# Designing a nanobody against a SpoVG family protein

The target is a SpoVG family protein from an Eisenbacteria bacterium: MKITEIRMFLCDDTKLKATLSLTLEDQFVIKGIKVIEGRQGLFLAMPSRRKEDGTYEDICHPVNKETRDYFEQTVLEHYKERREGRGSGNRRPSEDDHSSPAPPA

The starting binder is a 118-residue nanobody: QVQLVQSGGGLVQAGGSLRLSCAASVRITGPFEEGWYRQAPGKQRELVADINHRGRTLYADSGKGRFTISRDNAKNTVYLQMNRLKPEDTAVYYCHAVQYPEEITEAWGQGTQVTVSS

The two are predicted to dock like this:
């Protein structure tokens, strides 16, 4: 399952660093994903809902380590590029090349 | 609304072992980090060990190789096993949890004294 587009909005918060959506296979979008700065570094939080008992449940999530690592690596690389001012904001990871857009003004 | 209740600690001879426990009042679900900090008299509070919702651990250099953090999901409890204790490990130990649901929330335990005598 391949990430074909990331749409990311940077946040100025100590823990919440960005919100984003992922497009998969140019066919399916997941919204409400977050980039979080935890004590062990950056990681992704999937969209979740509060249940009646007050706990939270992910609405969707990777079901194996390989997919989780792929999602996280791909999104976090994109986040770091956005913070350096070099990314296009919604750049497709599979289409990265030598002609990356200039940083936004 | 998460409350953390600590147990364990006390006085132990150098070279000995202690196990600290930290039980959460409700089941922690979703992305989270739980860990242990310590504060010796006259020093700043420092991270000792951390475990996240995927079981990945992080240790401060001061306890690396001697301390082990683990979590029992069924008991909603995190543990710090401290081996080969040194007088320099004497401090108040605090557990801390951060949950990253739609709202980020934090909780601290009440603190547990650990005293290591030579």
């Amino acid at each position: 399952m391949k990430i074909t587009e990331i749409r990311m909005f940077l946040c100025d918060d100590t823990k919440l660093k960005a919100t984003l959506s992922l497009t998969l296979e140019d066919q399916f979008v997941i919204k409400g994903i977050k980039v979080i700065e935890g004590r062990q570094g950056l990681f992704l939080a999937m969209p979740s809902r509060r249940k009646e008992d007050g706990t939270y449940e992910d609405i969707c999530h990777p079901v194996n380590k390989e997919t989780r690592d792929y999602f996280e690596q791909t999104v976090l690389e994109h986040y770091k590029e956005r913070r350096e001012g070099r990314g296009s904001g919604n750049r497709r990871p599979s289409e990265d090349d030598h002609s990356s857009p200039a940083p936004p003004a | 609304q998460v409350q953390l209740v600590q147990s364990g600690g006390g006085l132990v001879q150098a070279g000995g072992s202690l196990r600290l426990s930290c039980a959460a009042s409700v089941r922690i679900t979703g992305p989270f980090e739980e860990g242990w900090y310590r504060q010796a008299p006259g020093k700043q509070r420092e991270l000792v060990a951390d475990i996240n919702h995927r079981g990945r651990t992080l240790y401060a250099d001061s306890g690396k190789g001697r301390f082990t953090i683990s979590r029992d999901n069924a008991k909603n409890t995190v543990y710090l096993q401290m081996n080969r204790l040194k007088p320099e490990d004497t401090a108040v130990y605090y557990c801390h949890a951060v949950q990253y649901p739609e709202e980020i929330t934090e909780a601290w335990g009440q603190g547990t004294q650990v005293t290591v005598s030579s």

The site spans target strands bearing Lys34, Phe43 and Tyr56, loops bearing Lys15, Arg39 and Gln40, and helical residues Arg68 and Glu72. Numbering is sequential along each chain, rather than by an antibody scheme. Nothing has been assayed: all structures and effects on binding are computed. Each candidate is compared with the working design, the best so far.

## The target's Arg39 loop and Tyr56 strand

Glu33Leu, in the binder's CDR1, is predicted to diminish binding sharply. The glutamate lies against target Gly38 and Arg39 and hydrogen-bonds to the backbone of Arg39 and Gln40. With leucine, no reliable complex emerges, probably because a hydrocarbon side chain cannot satisfy that polar backbone. Glu33 stays.

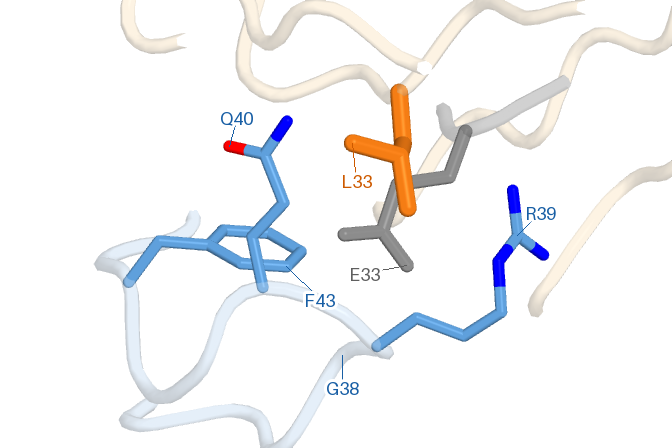
Glu33Leu beside target Gly38, Arg39, Gln40 and Phe43, with the old side chain gray, the new one orange and target residues blue. In every panel, a dashed line is a polar contact in that particular model; the text follows the consensus of the predictions, so the two can differ.

Together, Thr29Ser in CDR1 and Glu102Asp in CDR3 leave predicted binding essentially unchanged. Serine preserves threonine's hydrogen bond to the target's Tyr56 backbone and adds contact with its Thr55. The shorter aspartate keeps a backbone bond to target Lys34 but loses the salt bridge to it and a bond to the Ser48 backbone. Gains and losses may cancel; neither substitution is kept.

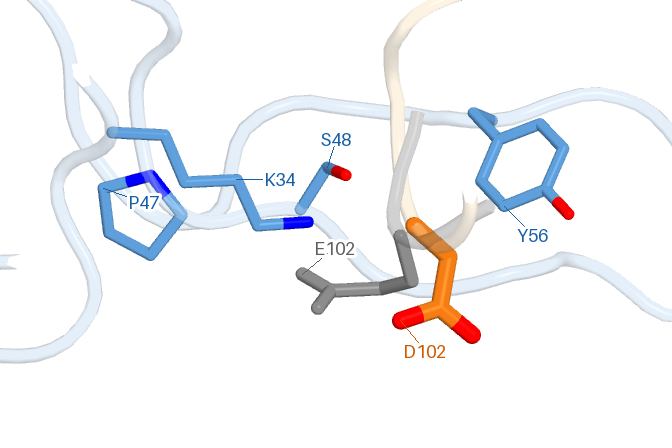
Glu102Asp with target Lys34, Pro47, Ser48 and Tyr56.

Pro101Gly, in CDR3, is predicted to boost binding. Proline rests against target Tyr56 and makes a backbone hydrogen bond to Lys34, whereas glycine only grazes them. However, binder Gln99 now meets Tyr56 and bonds to the target's Gly54 backbone, and binder Val26 reaches target Asp53. Removing the rigid ring may let the loop settle more favorably. This candidate becomes the working design.

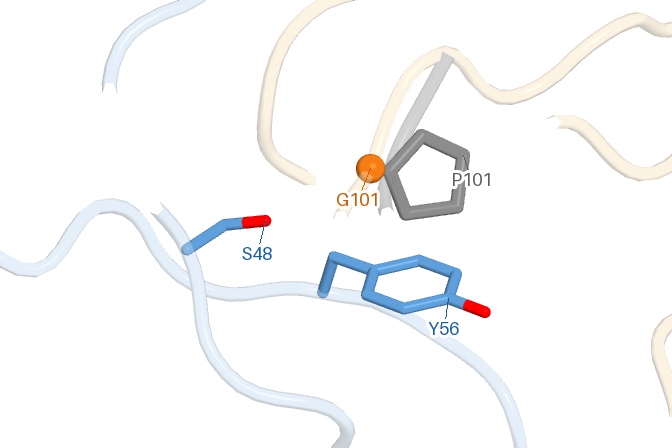
Pro101Gly with target Ser48 and Tyr56.

## Charged and polar surfaces around the CDRs

Arg54Ser, in CDR2, diminishes predicted binding. The arginine forms a salt bridge with target Glu72 while lying against the like-charged Arg68; serine makes no lasting contact. The bridge and the long side chain's reach apparently outweigh the repulsion, and Arg54 is retained.

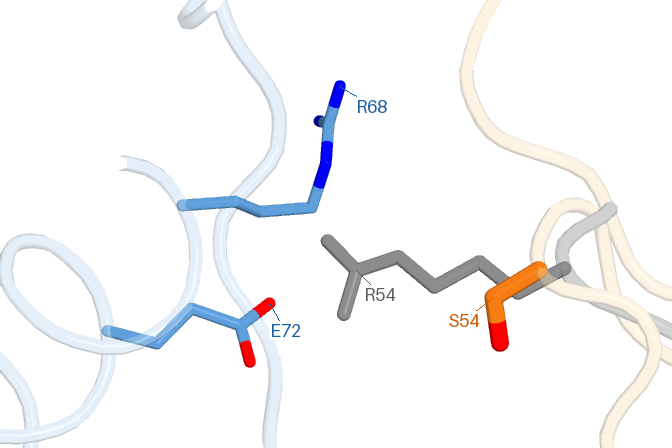
Arg54Ser with target Arg68 and Glu72.

Combining Leu58Ile in CDR2 with Val98Lys in CDR3 is predicted to diminish binding greatly. Isoleucine keeps leucine's contact with target Gln40 and adds Arg39. Lysine puts a positive charge near target Lys15 and Arg39, which valine merely brushes, and binder His96 loses its hydrogen bond to Arg39. Repulsion is a plausible cause, though the substitutions are not tested separately. Both are dropped.

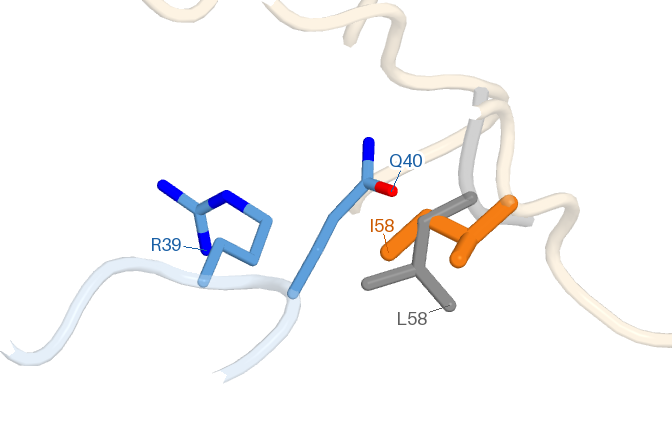
Leu58Ile with target Arg39 and Gln40.

With Gly101Asp, binding is predicted to diminish. Aspartate restores contact with target Tyr56, but the Gln99 bond and Val26 contact that arrived with the binder's glycine disappear. A side chain here may hinder the loop's fit, so glycine remains.

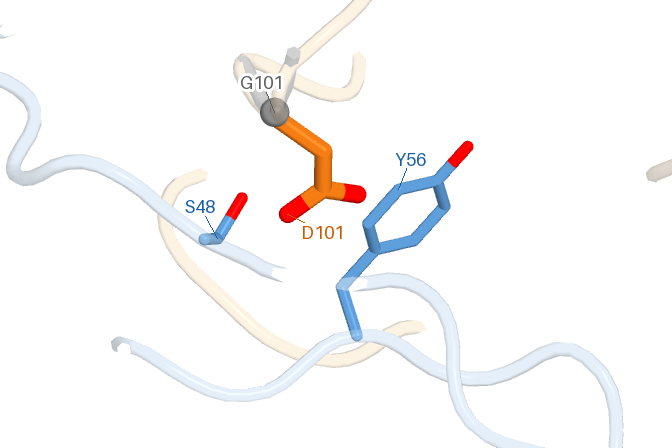
Gly101Asp with target Ser48 and Tyr56.

Asp50Gly, in CDR2, is predicted to diminish binding. Aspartate forms a salt bridge with target Arg39 and a hydrogen bond with Gln40, while glycine hardly reaches Arg39. Binder Leu58 gains contact with the arginine but presumably cannot replace a complementary charge. Asp50 stays.

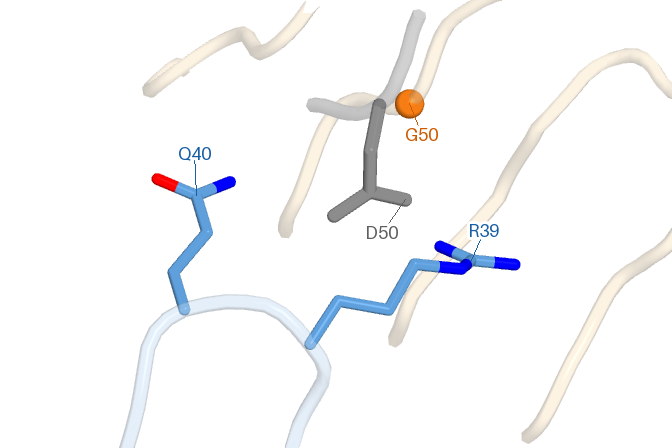
Asp50Gly with target Arg39 and Gln40.

Glu33Tyr brings a steep fall in predicted binding. As with leucine, the model finds no dependable arrangement to replace the one in which glutamate bonds to the target's Arg39 and Gln40 backbone. Tyrosine can hydrogen-bond, but its bulky, neutral ring seems a poor substitute for a carboxylate. It is discarded.

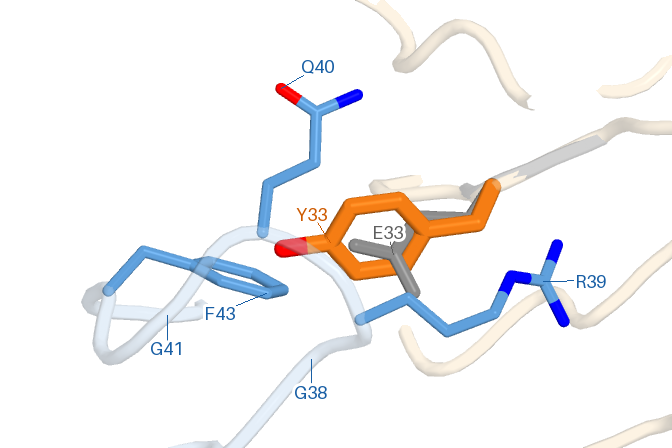
Glu33Tyr overlaid on the working design's pose, with target Gly38, Arg39, Gln40, Gly41 and Phe43.

## The target's Phe43 and Tyr56 surfaces

His53Phe, in CDR2, is predicted to boost binding. Both rings lie against target Phe43, but the larger, less polar phenyl ring probably makes the better partner. The gain comes even though binder Glu33 loses its bond to the target's Gln40 backbone. Phe53 joins the working design.

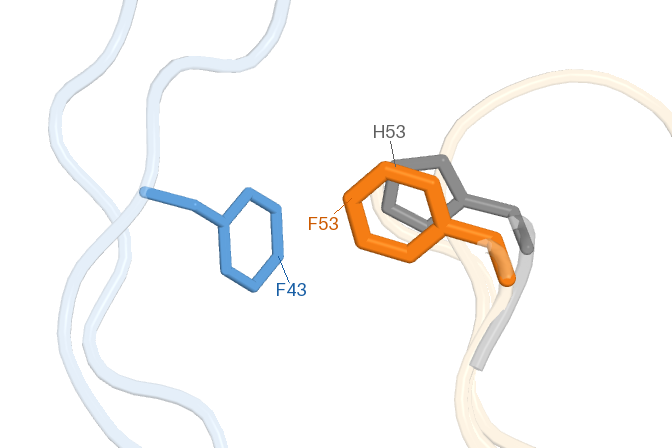
His53Phe with target Phe43.

Thr29Ser, now on its own, diminishes predicted binding. The hydrogen bond to the target's Tyr56 backbone survives, but binder Gln99 loses target Gly54 and Thr55, and binder Glu102 loses its salt bridge to Lys34. Threonine's methyl group may steady the local geometry, so it stays. The earlier neutral result involved a second substitution and a different working design.

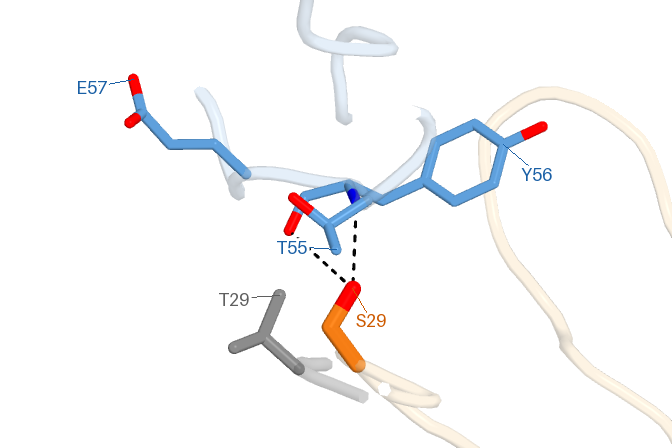
Thr29Ser with target Thr55, Tyr56 and Glu57.

Thr29Val is predicted to diminish binding. Valine has threonine's branched shape without its hydroxyl, and the bond to the target's Tyr56 backbone gives way to a glancing contact. Taken with serine, this suggests that both hydroxyl and methyl matter. Thr29 is retained.

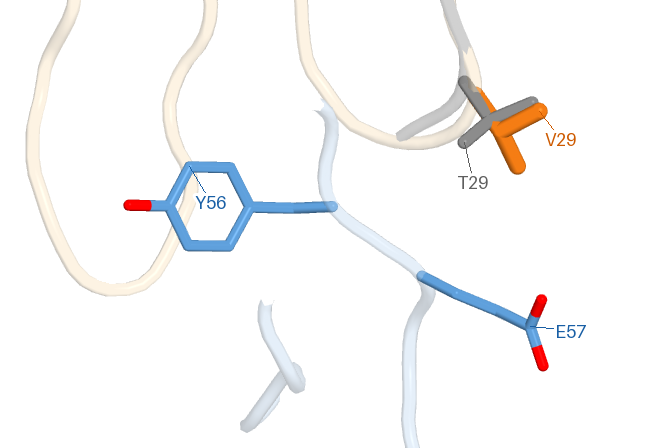
Thr29Val with target Tyr56 and Glu57.

Predicted binding diminishes with Thr105Ser, in CDR3. Either residue only skims target Tyr56, so direct contacts do not explain the result. Binder Gln99 loses target Gly54 and Thr55, and the salt bridge from binder Glu102 disappears, perhaps reflecting a shifted loop. The substitution is dropped.

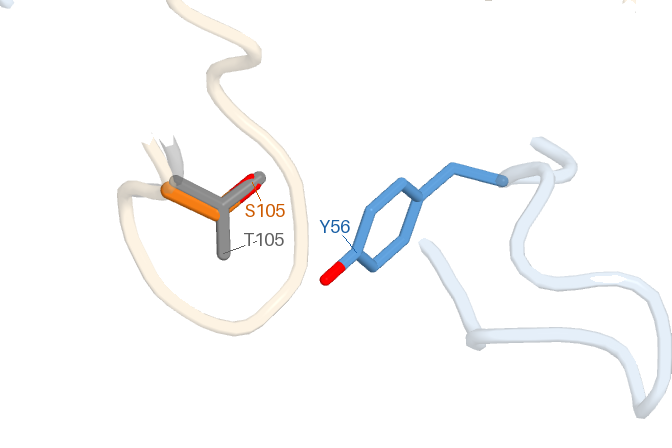
Thr105Ser with target Tyr56.

The candidate pairing Arg54Tyr with Tyr100Pro is predicted to diminish binding severely. It removes both the arginine that bridges to target Glu72 and the CDR3 ring that covers target Ile36 and Phe43, and no credible complex results. Proline may also distort the loop, but the effects cannot be separated. Neither is kept.

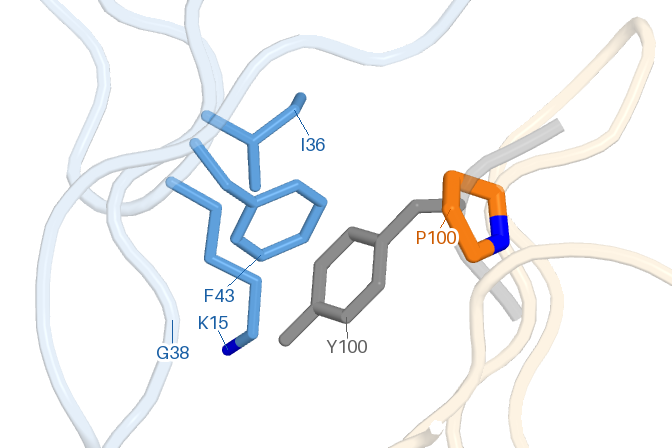
Tyr100Pro overlaid on the working design's pose, with target Lys15, Ile36, Gly38 and Phe43.

Phe53Leu diminishes predicted binding. Leucine is hydrophobic, yet it fails to sustain the contact with target Phe43 that both histidine and phenylalanine make. A flat ring's shape and reach appear to matter as well as its nonpolar character. Phe53 remains.

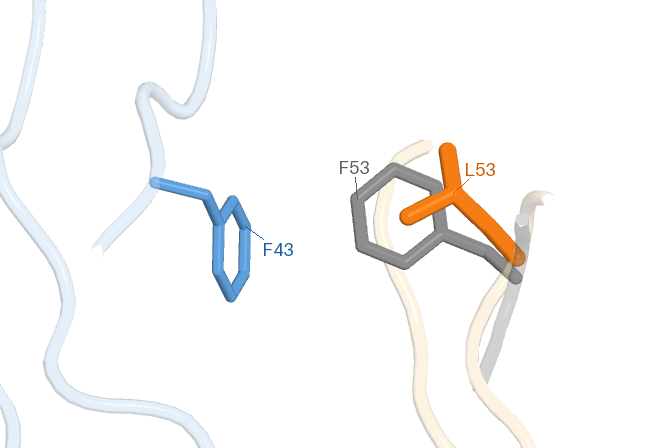
Phe53Leu with target Phe43.

Asn52Gln in CDR2 together with Gly101Ser is predicted to diminish binding. Glutamine, like asparagine, stays marginal to the interface near target Gln40. Serine gains contact with target Tyr56 and a backbone bond to Lys34, while binder Gln99 loses target Gly54 and Thr55. This fits a preference for glycine at 101 without isolating it. Both substitutions are rejected.

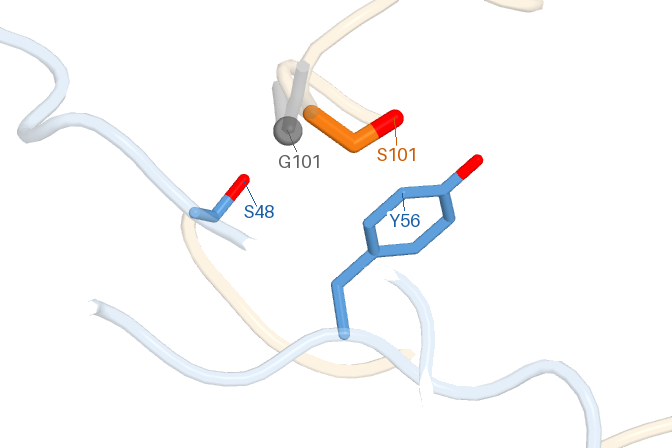
Gly101Ser with target Ser48 and Tyr56.

Ile28Leu and Glu33Asp, both in CDR1, are jointly predicted to boost binding. Leucine, like isoleucine, only brushes target Thr55. Aspartate gives up contact with target Gly38 but still touches Arg39 and bonds to its backbone. Elsewhere, binder Asn52 meets target Gln40, and binder Gly101 and Glu103 gain backbone hydrogen bonds to Lys34 and Tyr56, respectively. A shorter acid may let the binder seat better, but neither substitution can claim the credit alone. Both are carried forward.

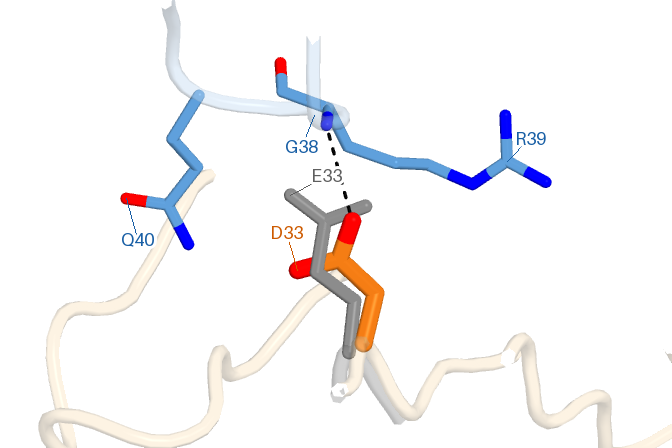
Glu33Asp with target Gly38, Arg39 and Gln40.

## The complete interface

The best design carries Ile28Leu, Glu33Asp, His53Phe and Pro101Gly. It is predicted to bind far better than the starting nanobody, with a confidently modelled interface.

Its sequence is: QVQLVQSGGGLVQAGGSLRLSCAASVRLTGPFDEGWYRQAPGKQRELVADINFRGRTLYADSGKGRFTISRDNAKNTVYLQMNRLKPEDTAVYYCHAVQYGEEITEAWGQGTQVTVSS

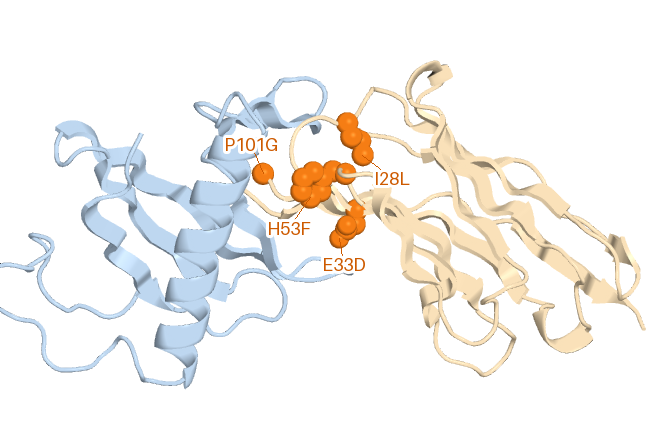
The whole final complex, with the target pale blue, the binder pale orange and side chains that differ from the start as orange spheres.

The predictions favor acidic side chains at binder positions 33 and 50, facing the target's Arg39 and Gln40 loop. Against target Phe43 they favor an aromatic ring at 53, with phenylalanine the best of those tried. Binder Pro31 and Tyr100 complete this hydrophobic patch, although neither is tested alone.

At the edges, the preferred binder residues are Arg54, which pairs with target Glu72, and Thr29, which bonds to the target's Tyr56 backbone. In CDR3, the predictions favor glycine at 101 and threonine at 105, in a loop that makes backbone hydrogen bonds to the target's strands and pairs binder Glu106 with target Lys15.

They argue against leucine or tyrosine at 33, removing the charge at 50 or 54, and leucine at 53. More tentatively, since the evidence comes from paired substitutions, they disfavor proline at 100 and a positive charge at 98, close to the target's Lys15 and Arg39.